Q: How does a small binder grip a surface where a tryptophan and aliphatic side chains lie among both acidic and basic ones? That is the problem posed by this site on an ABM domain-containing protein from Sphingomonadales.

The target sequence is: MIAVIMHFRTKPDKTERFVELATQLQADVRANEPDTLHFQILRSPEDPNVFAFYETFRDRAAQKAHAQMPYHVAMSDEGWSCIDGDVDIRSFDLLGEPHVKGVHA

The starting design, a helical minibinder of 88 residues, is: GAPRLSKAELEDVRTYLNQLAAEPDIDEEQREQISEAFRVVRAGIAAGRSTGESTRQILEIVEALYASVDPDPIMEDLFERLFRILRQ

A: It has to cover the nonpolar groups while accommodating the charges. Each variant is compared with the reference, meaning the best design so far. All structures here are predicted, and every effect on binding comes from a calculation on the interface rather than a measurement.

Q: In the binder's first helix, Q19 rests against the target's W80. What does Q19→R do?

A: Predicted binding is much stronger, and this variant becomes the reference. R19 stays against W80, reaches the target's S76 and forms a salt bridge with its D77. Arginine probably suits this spot because its long stem can lie on the ring while its positive tip meets the acid.

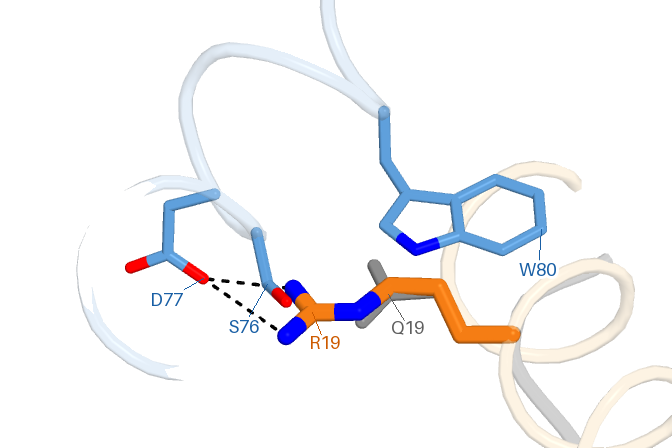
Q19→R is shown with the old side chain in gray, the new one in orange, and target residues S76, D77 and W80 in blue. Only one of the repeated predictions is pictured each time, with dashes for its possible hydrogen bonds; some don't hold up in repeat predictions, and the text doesn't count them.

Q: What about E29→R, at a position in the binder's second helix with no consistent target contact?

A: It scores about level with the reference and is not kept. R29 finds no lasting partner either, which may be why reversing the charge matters so little.

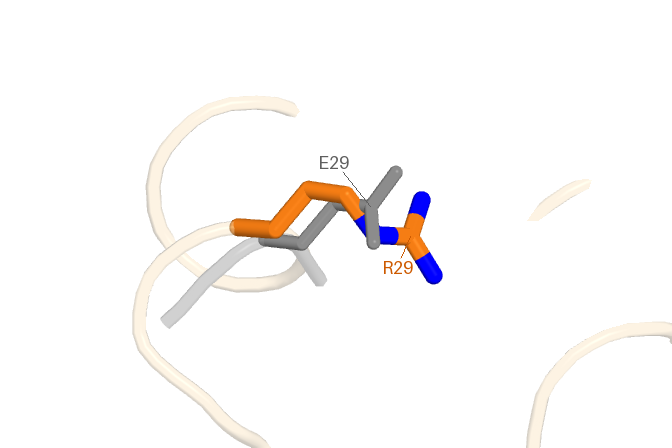
E29→R is shown with no target residue near enough to draw.

Q: The binder's loop residue D70 has no regular contact with the target. How does D70→E fare?

A: The modelled interaction is essentially unchanged, so D70 stays. Glutamate carries the same charge a little farther out, but still does not engage the target.

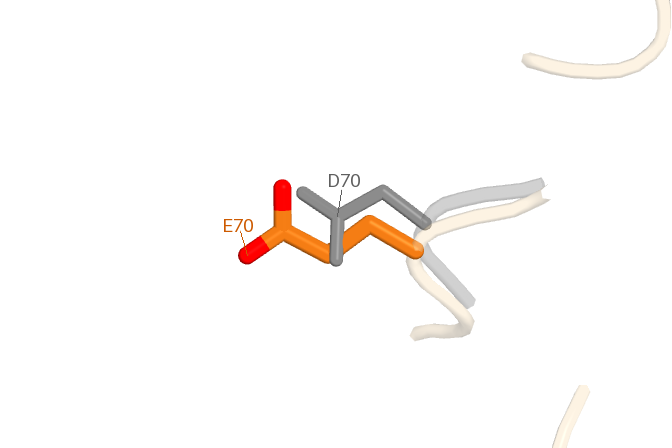
D70→E appears without any target residue in drawing range.

Q: P24, in a binder loop, nestles against the target's Q63, K64 and A67, with a backbone hydrogen bond to its R60. What happens with P24→W?

A: The mutation is predicted to diminish binding greatly and is dropped. W24 has no settled contact, and the neighboring D25 loses its salt bridge to target K64, although new contacts appear elsewhere. Proline's compact, rigid ring probably shapes and seats this loop in a way tryptophan cannot.

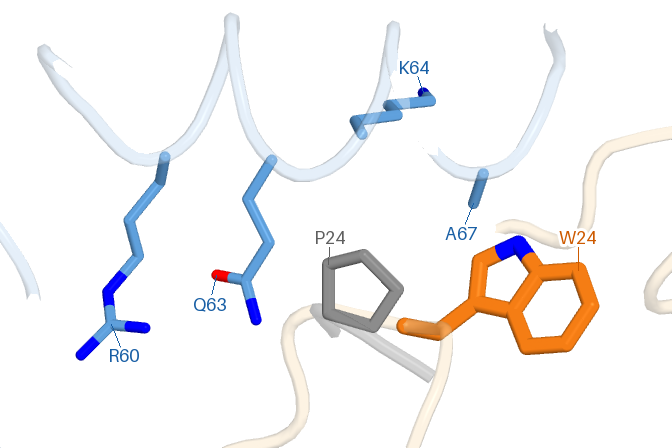
P24→W is shown beside target residues R60, Q63, K64 and A67.

Q: I74, in the binder's fourth helix, touches the target's Q68. What comes of I74→W?

A: This variant scores below the reference, so I74 remains. W74 touches both Q68 and V73 on the target, and the contacts alone do not explain the decline.

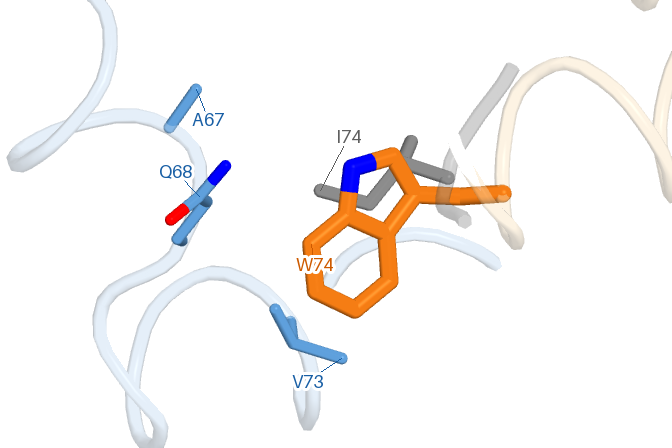
I74→W appears with target residues A67, Q68 and V73.

Q: Back in the binder's first helix, T15 leans on target W80. And if the mutation is T15→R?

A: The modelled interaction gets weaker, and T15 is retained. R15 still meets W80 and adds the target's S81, but gains no salt bridge. Bringing a charge to the interface without a partner may be the cost.

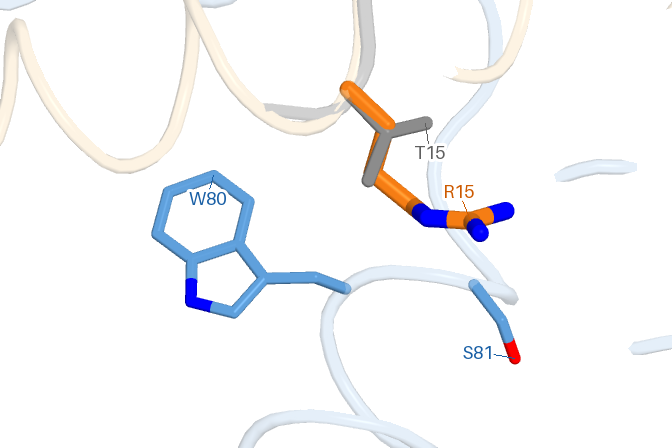
T15→R is drawn alongside the target's W80 and S81.

Q: N18, on the same helix, sits against the target's W80, D86 and V87 and hydrogen-bonds to the backbone of G85 and V87. What does N18→W do?

A: Predicted binding is weaker, so the reference stands. W18 keeps the packing partners, adds target I89 and hydrogen-bonds to D86. However, the backbone bonds disappear, and the binder's F38 comes away from D86. Asparagine's small amide can both donate and accept hydrogen bonds, which probably suits this stretch of backbone better than bulk does.

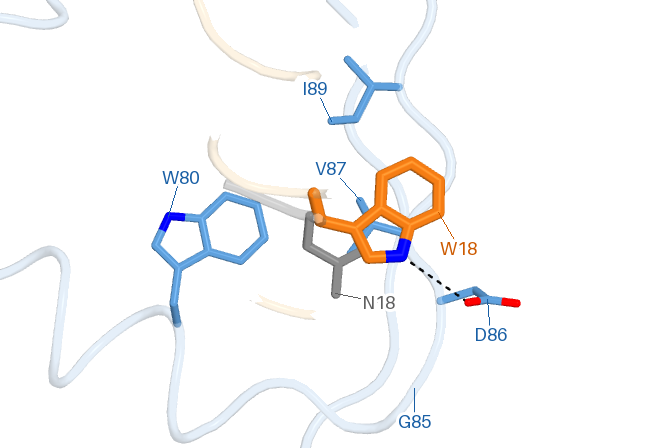
N18→W is shown among target residues W80, G85, D86, V87 and I89.

Q: How about P24→N, replacing the binder's loop proline next to target R60, Q63, K64 and A67?

A: It scores far below the reference and is discarded. The prediction cannot place this variant reliably on the target, so its contacts are unknown. A loop loosened by the loss of proline is one possible cause.

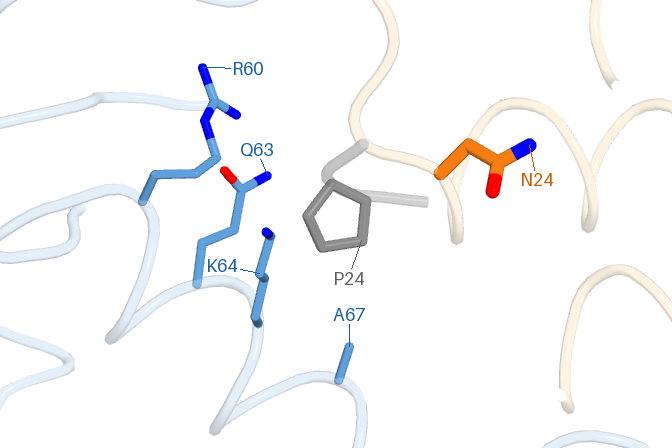
P24→N is laid onto the earlier design's pose, with target residues R60, Q63, K64 and A67.

Q: Next door, the binder's D25 lies against target K64 and forms a salt bridge with it. What is the effect of D25→Q?

A: It is predicted to diminish binding and is not carried forward. The neutral Q25 only grazes K64. Elsewhere, binder T15 leaves target W80, while binder D72 gains a hydrogen bond to target Q68. The lost charge pair may contribute in this setting, but so may those other shifts.

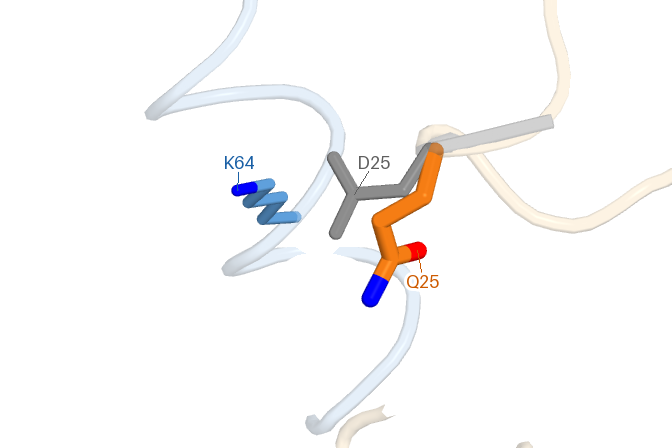
D25→Q is shown next to the target's K64.

Q: A22, in the binder's first helix, also touches target W80. What follows from A22→P?

A: The modelled interaction gets much weaker, and A22 stays. P22 contacts the target's W80 and I89, but binder P24 loses touch with target A67. Proline lacks the backbone NH that a helix uses for hydrogen bonding, so it may distort the helix and displace the following loop.

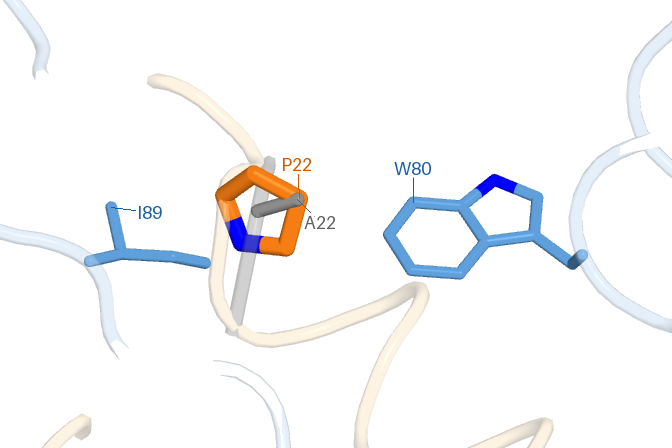
A22→P appears beside target residues W80 and I89.

Q: And P24→H, where the binder's proline meets target R60, Q63, K64 and A67?

A: Predicted binding is far weaker, so the proline is kept. H24 retains only K64. The binder also loses the D25 salt bridge to K64, the R19 contact with target S76 and the I74 contact with target Q68. Such scattered losses suggest that this loop helps position the whole binder.

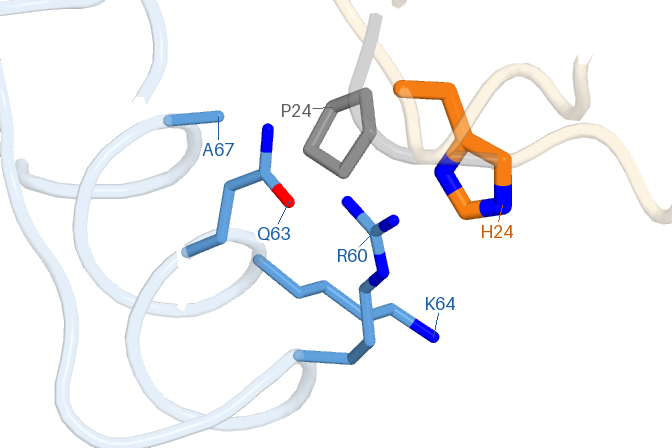
P24→H is drawn with the target's R60, Q63, K64 and A67.

Q: F38, in the binder's second helix, lies against target D86. How does F38→R turn out?

A: The mutation is predicted to boost binding, and it joins R19 in the new reference. R38 keeps the D86 contact and adds a hydrogen bond to the backbone of target V87. A positive hydrogen-bond donor plausibly matches this acidic loop better than a phenyl ring does.

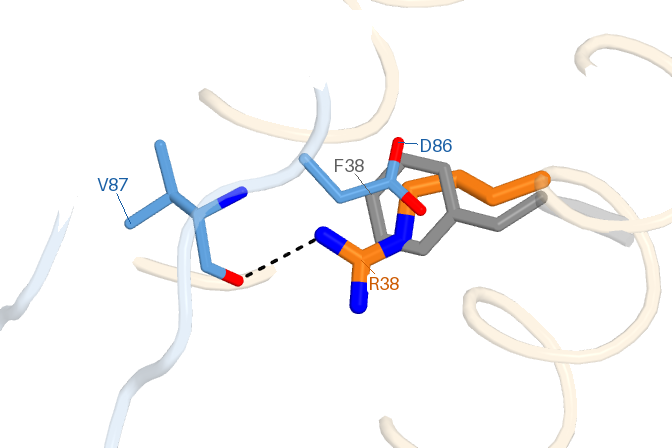
F38→R is shown with target residues D86 and V87.

Q: What about A22→G, which removes the binder methyl group resting on target W80?

A: Predicted binding hardly moves, and the reference is unchanged. G22 gives up W80 and only brushes target I89, suggesting that the methyl contributes little.

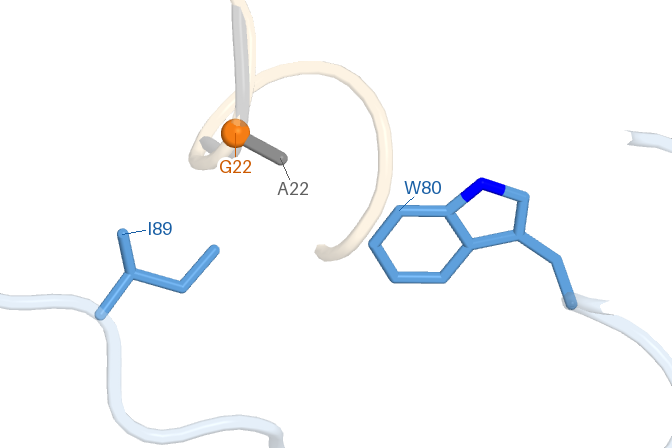
A22→G is drawn near the target's W80 and I89.

Q: Its neighbor in the helix, A21, makes only glancing contact with target I89. What does A21→I give?

A: The variant scores about the same as the reference and is not adopted. I21 skims the target's V87 and I89, and binder R31 gains a hydrogen bond to the I89 backbone. The added bulk seems too peripheral to pack closely.

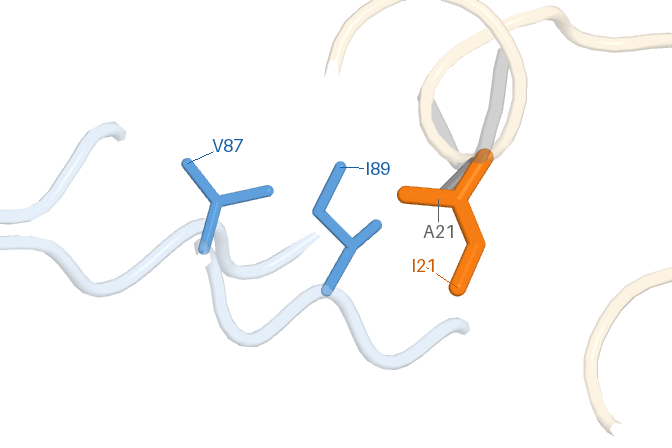
A21→I appears with target residues V87 and I89.

Q: And A22→L, a larger side chain where the binder's alanine meets target W80?

A: The modelled interaction holds roughly steady, so alanine remains. L22 reaches the target's M6 and I89 as well as W80, while binder R31 settles against I89 and hydrogen-bonds to target S91. Why these additions bring no gain is unclear.

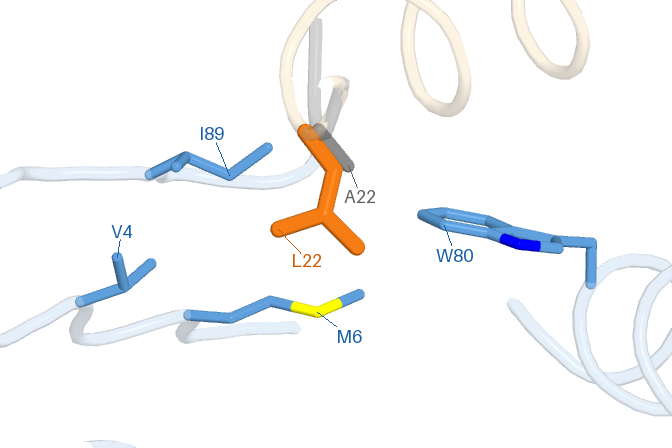
A22→L is shown among target residues V4, M6, W80 and I89.

Q: In the current reference, the binder's loop residue D25 forms salt bridges with target R60 and K64. What does D25→Q do here?

A: This time predicted binding is about the same, and D25 stays. Q25 loses the bridges and just brushes K64, so the contacts do not explain the difference from before. The mutation's effect apparently depends on the rest of the design.

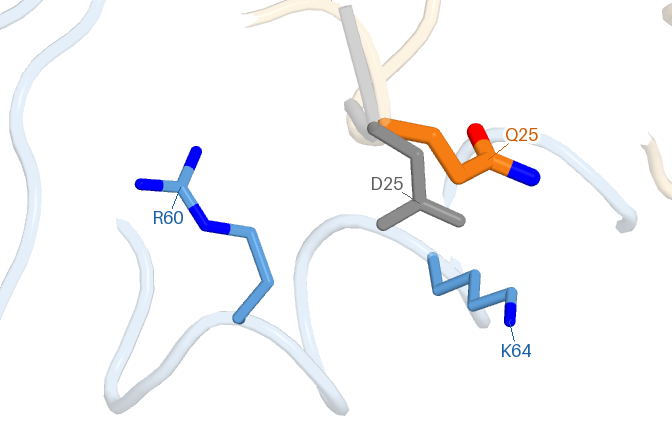
D25→Q is drawn beside the target's R60 and K64.

Q: R14, in the binder's first helix, pairs with the charge of target D84 and touches G85. What happens with R14→Q?

A: It scores on a par with the reference and is not taken up. Q14 keeps G85 and trades the salt bridge for a hydrogen bond to target D86, which binder R42 now also packs against. These changes may roughly cancel.

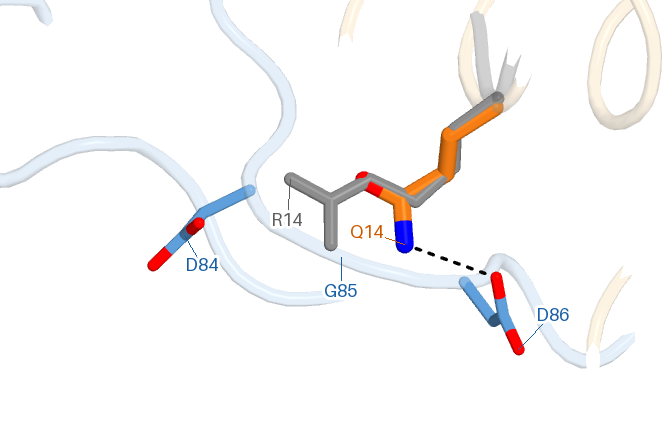
R14→Q appears with target residues D84, G85 and D86.

Q: What does P24→Y do at the binder's loop contact with target R60, Q63, K64 and A67?

A: The modelled interaction gets weaker, and the variant is set aside. Y24 finds no stable contact, and binder D25 loses its bridge to K64. Binder A22 now reaches target I89, and binder E23 engages target W80, but this apparently cannot replace the fit of proline.

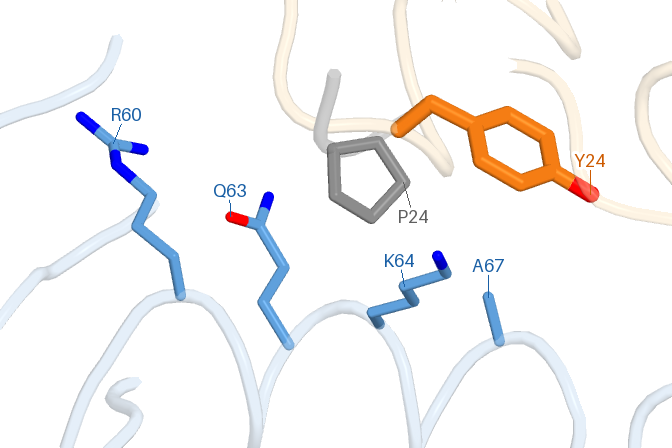
P24→Y is shown near target residues R60, Q63, K64 and A67.

Q: Which design comes out best overall?

A: The one carrying Q19→R and F38→R. Its predicted binding is much stronger than the starting design's, and its interface is modelled with confidence.

Its sequence is: GAPRLSKAELEDVRTYLNRLAAEPDIDEEQREQISEARRVVRAGIAAGRSTGESTRQILEIVEALYASVDPDPIMEDLFERLFRILRQ

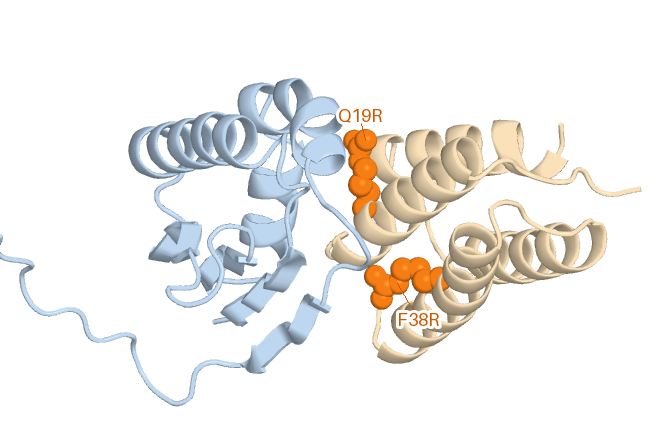
The whole final complex shows the target in pale blue and the binder in pale orange, with the side chains from Q19→R and F38→R as orange spheres.

Q: So what does this target want from a binder?

A: The predictions favor a helix that surrounds target W80 with T15, N18, R19 and A22, together with positive side chains placed by the target's acids. Arginine helps at binder position 19, where it pairs with target D77, and at 38, where it meets target D86 and the V87 backbone. The binder's R14, R42 and R81 form further salt bridges, though R14 can give way to glutamine and the other two are untested.

They also favor the small amide of binder N18 for bonding to the target's backbone, isoleucine over tryptophan at 74, and especially proline at 24, where every replacement tried scores lower. Aspartate is the safer choice at 25, facing target R60 and K64, although its advantage depends on context.

In the binder, the models argue against proline at 22, which tolerates glycine and leucine, and against arginine at 15 or tryptophan at 18. Changes at 29 and 70, which lack steady contact with the target, do little, and simply touching more of the target does not ensure stronger predicted binding.